# Mutations in a minibinder designed against ribosome-binding factor A

The target was ribosome-binding factor A from the Terrabacteria group.

Target sequence: MPSHKIAKISSDIARVISEILFEDARDEILKSITITGCKVARDLSYAKVYFTSLRDMDRKSLVKEVNEASSFIRGEVANRLDLRHTPILEFVYDESIEYAKNIEDIIKEIHEGD

Starting binder sequence: SREYERKLDEFGYRWRKLIVRAQRADNDAVAEKAYALLRAVINGDLGVDEGLRRIAELEAEAERAERQ

Here is the predicted structure of the unmutated complex.
């Protein structure tokens, strides 16, 4: 699939998931997360969905809970986007953005990412 | 502190509401500014009080754009 189409599909999926979480989630944890991006495989089989949280929560528990809702969210994506195939969603924490880190830890991450 | 946490929860809620609003209106200018603001608050470049002031400005900008 052309890279321009993949970039648009990735953007559309991220936007639609943000809407689903804000509108349809009843779970306080799901209501509190923020989608920061999405990377979609060229054949639409799979998407990594990046997220963060402003709340200071155990990251492993957060990722587990969000992914337990993956099939529900995928179904809602399929209802809202006219895709040839709706990818399987894996939610991953956005490691480039961490709410709980102090300034020194944030600076170290920026320098290491250079 | 309890006051800081309350303000942060308020910022988070208003931010998530704003991004949905901007995306539905195809308001790329507000959406881009909203993400930049989120990064600045998360990274500690802006305090939560400044974050709340700036989210209010973006809410007003979105409202103005929608009234056109």
């Amino acid at each position: 699939m052309p890279s321009h189409k993949i970039a648009k599909i990735s953007s559309d999926i991220a936007r639609v998931i943000s809407e689903i979480l804000f509108e349809d989630a009843r779970d306080e944890i799901l209501k509190s997360i923020t989608i920061t991006g999405c990377k979609v495989a060229r054949d639409l089989s799979y998407a990594k969905v990046y997220f963060t949280s402003l709340r200071d929560m155990d990251r492993k528990s957060l990722v587990k809970e969000v992914n337990e809702a993956s099939s529900f969210i995928r179904g809602e994506v399929a209802n809202r986007l006219d895709l040839r195939h709706t990818p399987i969603l894996e939610f991953v924490y956005d490691e480039s953005i961490e709410y709980a880190k102090n300034i020194e830890d944030i600076i170290k991450e920026i320098h290491e990412g250079d | 502190s309890r006051e800081y946490e309350r303000k942060l929860d308020e910022f988070g809620y208003r931010w998530r509401k704003l991004i949905v609003r901007a995306q539905r209106a195809d308001n790329d200018a507000v959406a881009e500014k909203a993400y930049a603001l989120l990064r600045a608050v998360i990274n500690g470049d802006l305090g939560v009080d400044e974050g709340l002031r700036r989210i209010a400005e973006l809410e007003a900008e979105a409202e103005r754009a929608e009234r056109q």

Nothing was measured in the laboratory, and every structure and outcome described here is a computed prediction.

## Both faces of the interface and the binder's periphery

The starting design served as the initial template. The first mutant, Y13H+R16A, changed two helix 1 residues that lay against target F22. R16 also touched target S32 and hydrogen-bonded to the backbone of target K31 and S32. By the model, this mutant was far less likely to bind, and it had no dependable pose. Alanine cannot replace arginine's reach or its hydrogen bonds, although the two mutations could not be judged separately.

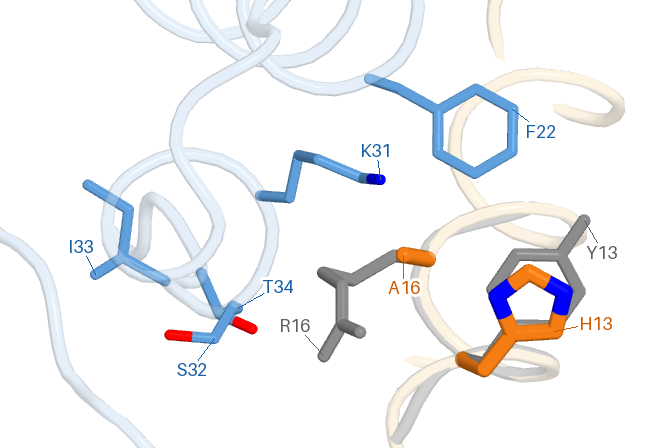
R16A and Y13H on the template's pose near target F22, K31 and S32, with old side chains in gray, new ones in orange and target residues in blue. Dashes in these pictures mark polar contacts in a single prediction; the text counts only contacts that most of the models share.

R16I+K17F+Y35A+N43Y involved both helices. Besides R16, it replaced K17, which rested on target F22; Y35, which hydrogen-bonded to the backbone of target I35; and N43, which had no lasting contact. The predicted likelihood of binding fell sharply, and the binder could not be placed reliably. Losing polar anchors on both helices at once may have been responsible.

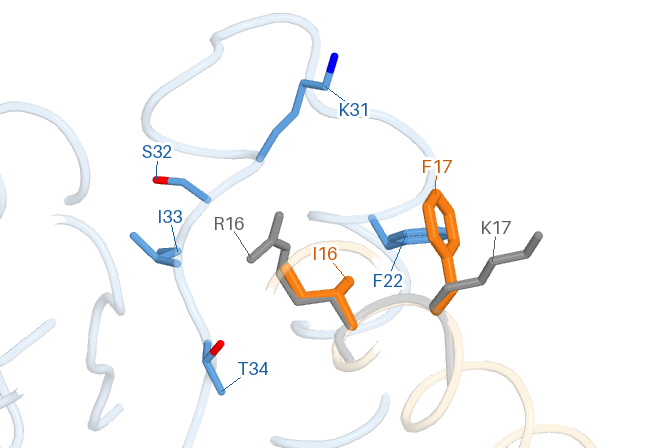
R16I and K17F on the template's pose near target F22, K31 and S32.

D9E+G44K+L46I+G51A altered D9, which grazed target R55, and three residues in the loop and helix 3 that made no stable contact. The model rated this mutant far more likely to bind, and it became the template. None of the new side chains held a contact, but binder Y35 now packed on target T36, and binder R39 and N43 hydrogen-bonded to the backbone of target S96 and I97, respectively. Binder R16 lost its bond to target S32, and binder I42 left target L54. The benefit was presumably indirect, perhaps because replacing flexible glycines steadied the fold.

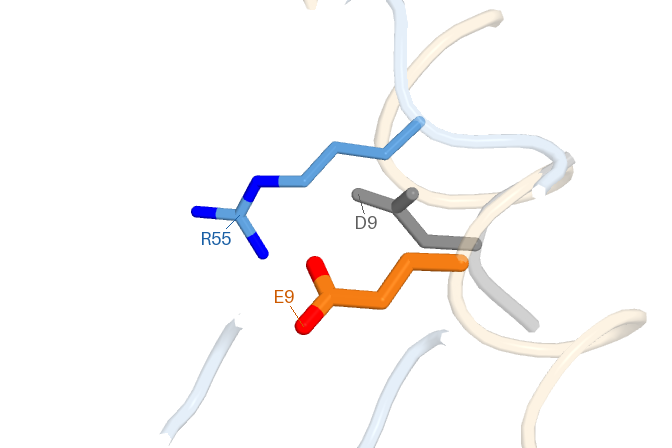
D9E beside target R55.

## The target's strands and the L54 loop

F11H replaced a helix 1 phenylalanine that packed on target L54. Binding became much less likely in the model, which found no convincing pose. Histidine is smaller and more polar, so the leucine probably needed a nonpolar partner.

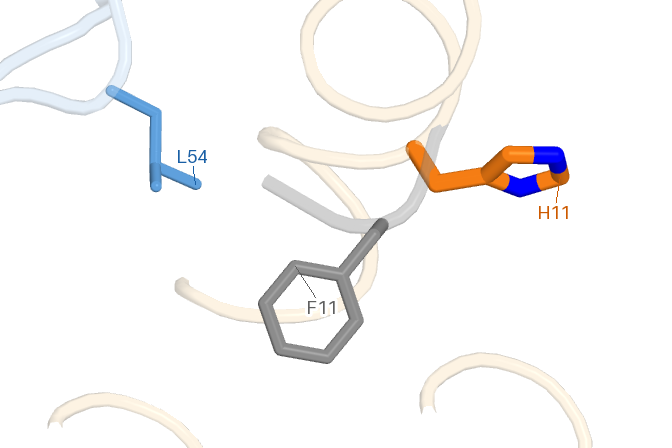
F11H on the template's pose beside target L54.

In Y35E, the residue exchanged was the helix 2 tyrosine that bonded to the backbone of target I35 and lay on target T36. This mutant was predicted to be far less likely to bind. No reliable pose emerged, suggesting that a charged carboxylate was a poor substitute for a ring against the target's strand.

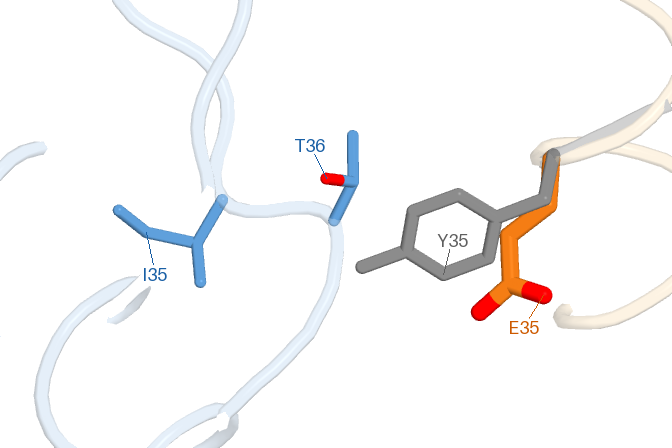
Y35E on the template's pose beside target I35 and T36.

## The target's R15–E23 helix and the opposite face

Y13H+K17I+V20S+R24Y ran along helix 1. Y13, K17 and V20 had all touched target F22, V20 also met target E19, and R24 formed salt bridges with target E19 and E23. The model judged the mutant less likely to bind. In a shifted pose, binder H13 stayed on target F22, I17 lost contact, S20 moved to target R15 and Y24 only brushed target K8. Thinner cover over the target's phenylalanine and the missing salt bridges could both have contributed.

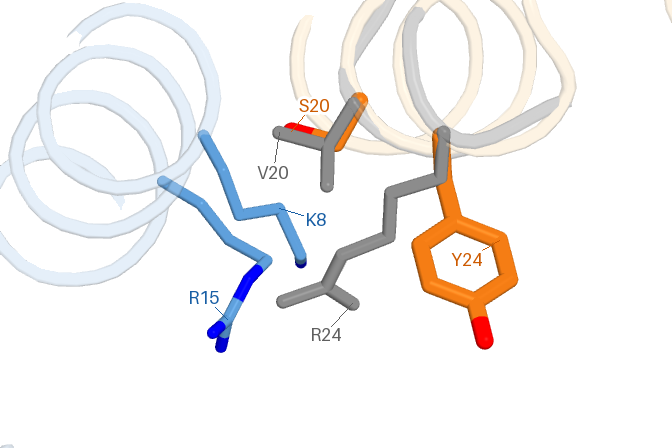
V20S and R24Y near target K8 and R15, with the template laid onto the new pose.

K17R+Q23W+L38E+N43E changed K17, on target F22; Q23, on target R15; L38, on target T34 and L54; and N43, which bonded to the backbone of target I97 and Y99. Its modelled chance of binding was much lower, and its placement was uncertain. One plausible cause was the charge introduced at position 38, where leucine had covered a largely nonpolar patch.

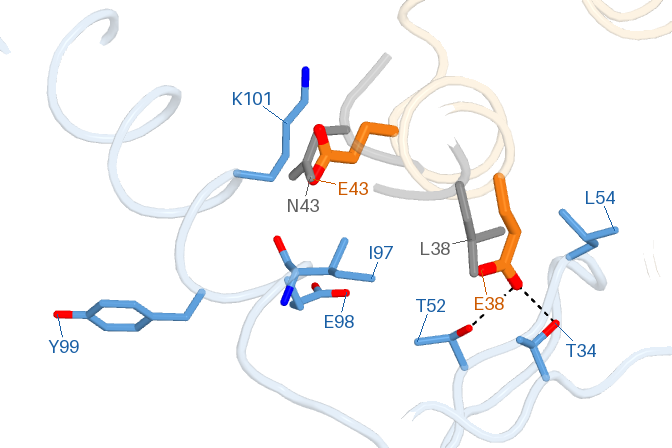
L38E and N43E near target T34, L54, I97 and Y99.

K17G+Q23Y+Y35K+L38E changed three of the same positions, together with Y35 on the target's strand. This combination, too, was far less likely to bind by the model and yielded no trustworthy pose. It shared L38E with the previous mutant, but a helix-weakening glycine and the loss of the ring at position 35 were also credible causes.

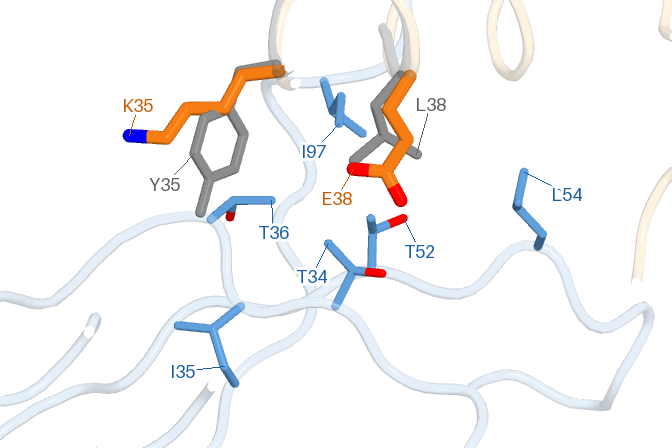
L38E and Y35K on the template's pose near target T34, I35, T36 and L54.

G12A+R16L+L38R+I42M replaced G12, which just reached target L54; R16, on target F22, K31 and S32; L38, on target T34 and L54; and I42, on target T52 and I97. Predicted binding became less likely, and the binder docked differently. Its L16 now packed on target L54 and I97, while its R38 formed a salt bridge with target D94 and hydrogen bonds with target T36 and S96. Binder A12 and M42 made only glancing contacts. Swapping charged and nonpolar character between positions 16 and 38 may have driven the rearrangement.

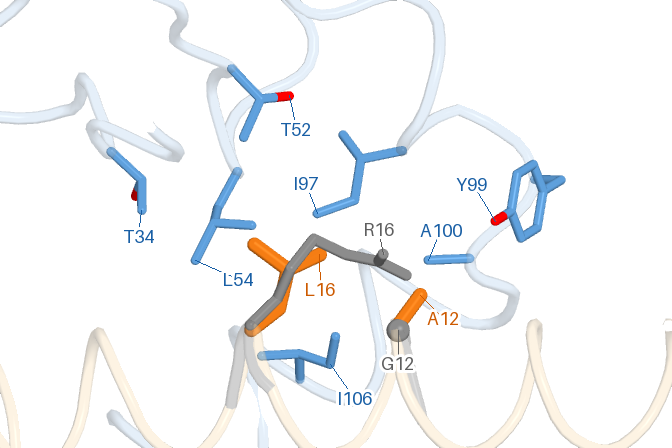
R16L and G12A near target L54, I97 and A100, with the template laid onto the new pose.

R24Y, made alone, replaced the arginine that paired with target E19 and E23. The model found the mutant far less likely to bind and could not settle on a pose. This pointed to a need for positive charge opposite the two glutamates, although the contacts did not explain why the same mutation had cost less alongside three others.

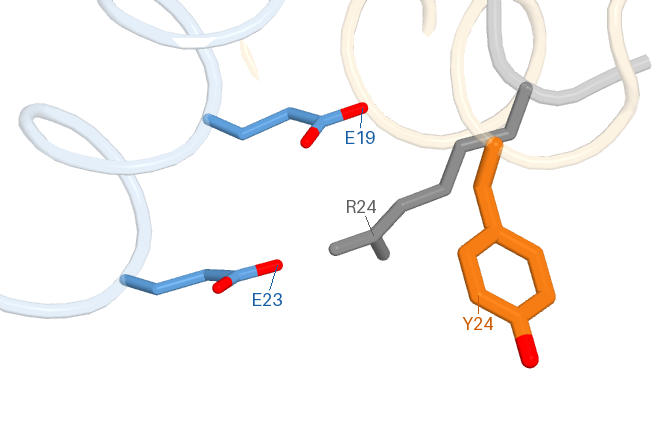
R24Y beside target E19 and E23.

## The target's I97 region and R15

K17H+V41A+N43S+D45Q changed K17, on target F22, and three residues around the end of helix 2. V41 skimmed target L54, N43 bonded to the backbone of target I97 and Y99, and D45 lay on target Y99. The computed likelihood of binding dropped steeply. Binder H17 kept its contact, but A41 and Q45 held none, S43 scarcely reached the target, and R39 lost its bond to target S96. Serine was probably too short to replace asparagine, which may have helped loosen this end.

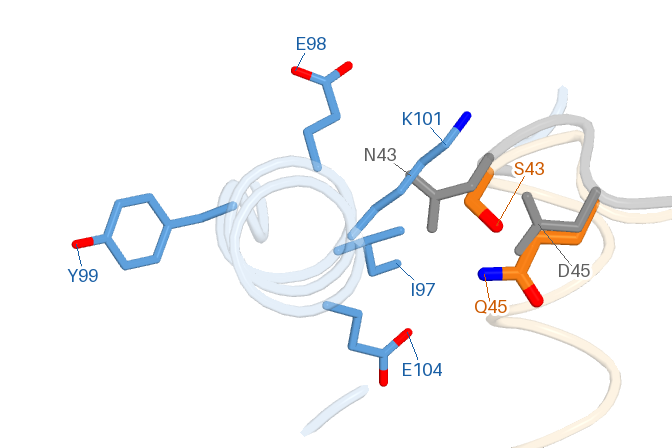
N43S and D45Q near target I97, Y99 and K101.

Q23F+Y35F replaced the glutamine on target R15 and removed the hydroxyl from the tyrosine bonded to target I35. By the model, the mutant was more likely to bind, and it was adopted as the template. Binder F23 packed on target R15 and S18, and binder D26 and D28 gained salt bridges to that arginine. Binder F35 touched the target's strand only lightly. The gain plausibly arose around target R15, though neither mutation was isolated, and the tyrosine's hydrogen bond appeared dispensable in this setting.

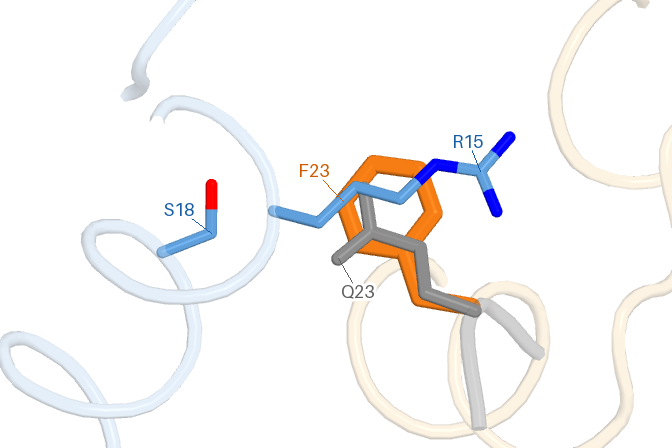
Q23F beside target R15 and S18.

F23Y added a hydroxyl to the ring lying on target R15 and S18. The predicted likelihood of binding rose, making this the new template. Binder Y23 packed only on target R15, and binder R24 no longer sat near the like charge of target R80. Reduced repulsion may have helped, but the contacts at position 23 did not account for the gain.

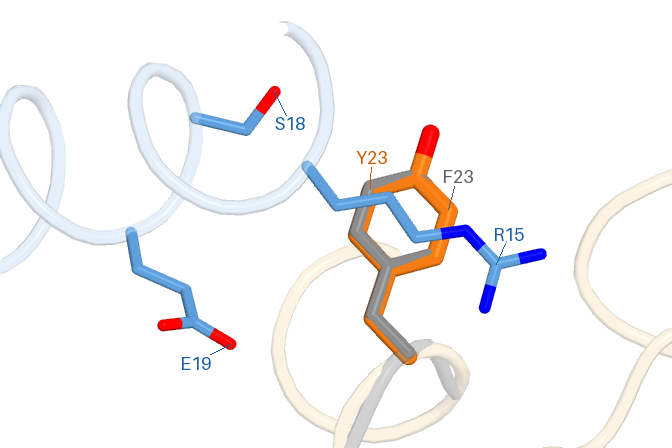
F23Y near target R15, S18 and E19.

Y23L+R39A shortened the tyrosine on target R15 and the helix 2 arginine that packed on target I97. The mutant was much less likely to bind, according to the model. Binder L23 still met target R15, but the salt bridges from binder D26 and D28 disappeared, and A39 hardly reached target I97. New packing by binder V20 and R24, on target S18 and E19 respectively, apparently did not compensate in this background.

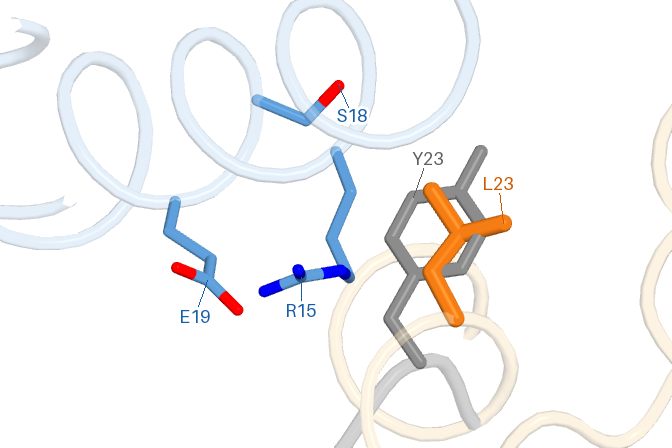
Y23L near target R15, S18 and E19.

## Packing along both binder helices

L8D+R16Y+V20P+F35V replaced L8, on target L54; R16, on target F22, K31 and S32; V20, on target E19 and F22; and F35, on target T36. The model made binding far less likely and offered no firm pose. Proline could have disrupted helix 1, and aspartate would suit the target's leucine poorly, but no single cause could be assigned.

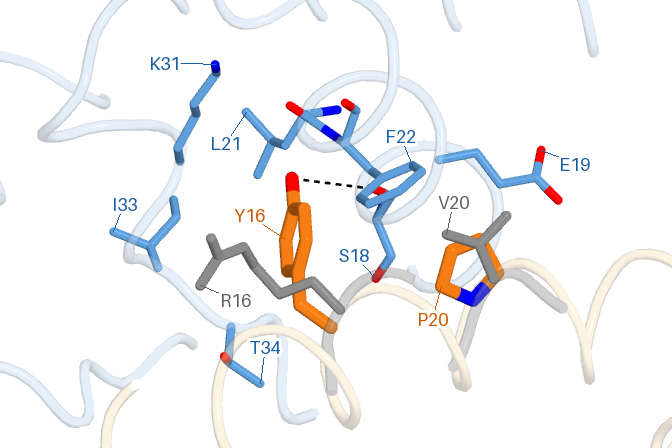
R16Y and V20P near target E19, F22 and K31.

D28L+L38Y+I42V+N43D lay entirely in helix 2. D28 had paired with target R15, L38 had packed on target T34 and L54, I42 on target T52 and I97, and N43 had bonded to the backbone of target I97. A large fall in the predicted likelihood of binding followed. Binder Y38 fitted against target T34, T52 and L54, even adding a hydrogen bond, but L28 lost the salt bridge, V42 kept only target I97, and D43 lost the backbone bond. These losses probably outweighed the added contacts.

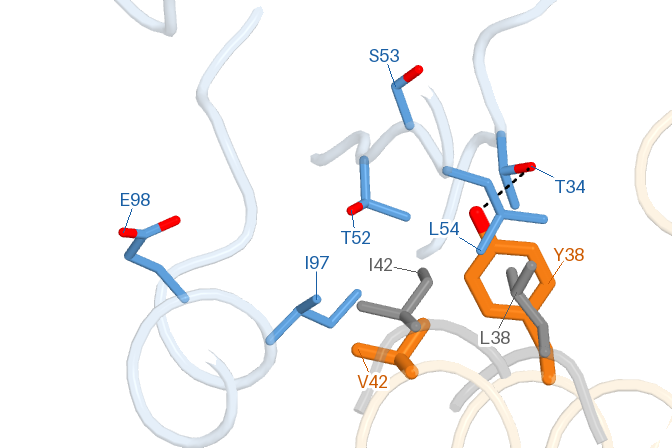
L38Y and I42V near target T34, T52, L54 and I97.

E5Q+W15I+Y23L+R39A changed E5, which had no persistent contact; W15, on target T34; Y23, on target R15; and R39, on target I97. This mutant was more likely to bind by the model and replaced the template. The pose shifted, with binder L23 on target R15, A39 on target I97 and L38 gaining target T52. Binder Q5 and I15 held no contact, and the salt bridges to target R15 were again absent. Since Y23L+R39A had fared so poorly on the same template, E5Q, W15I or both reversed the result. Removing the bulky tryptophan may have let the helices settle differently.

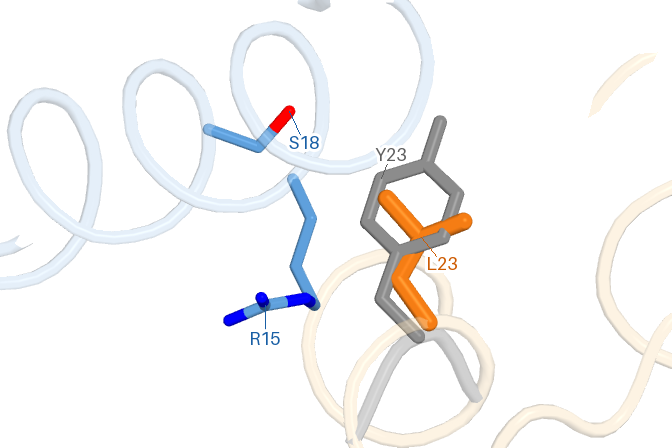
Y23L near target R15 and S18, with the template laid onto the new pose.

## What the target wants from a binder

That last mutant was the best design overall. It had a confidently modelled interface and was predicted to be far more likely to bind than the starting design.

Final binder sequence: SREYQRKLEEFGYRIRKLIVRALRADNDAVAEKAFALLAAVINKDIGVDEALRRIAELEAEAERAERQ

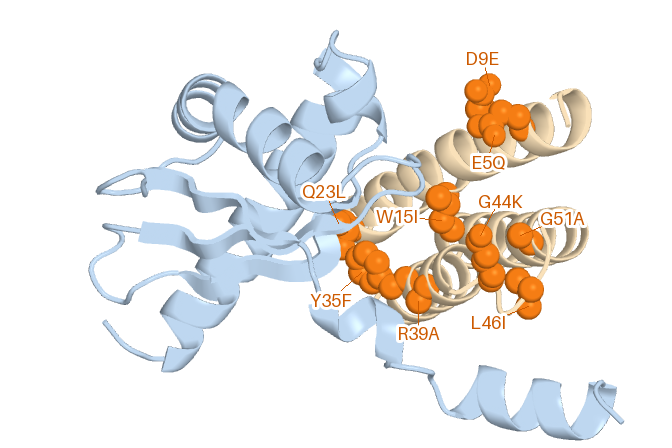
The whole final complex, with the target in pale blue, the binder in pale orange and side chains that differ from the start as orange spheres.

On the target's R15–E23 helix, the predictions favored covering F22 with binder Y13, R16, K17 and V20, and pairing target E19 and E23 with the positive charge of binder R24. Binder R16 also bonded to the backbone of target K31, and every mutant that replaced it fared worse, though always with other changes. Against target R15, tyrosine outperformed phenylalanine at binder position 23, while leucine succeeded only alongside E5Q+W15I.

Around target L54 and the neighboring strands, the predictions favored nonpolar side chains: binder F11, L38, V41 and I42, with an aromatic ring at position 35. Beyond these, binder N43 supplied an amide for the backbone of target I97, and binder D45 paired with target K101.

The clearest things to avoid, each tested alone, were histidine at binder position 11, glutamate at 35 and tyrosine at 24. Combined mutants also argued against charge at 38, proline within helix 1 and replacing N43. Residues with little or no target contact still deserved attention, since changing them produced the largest predicted gain.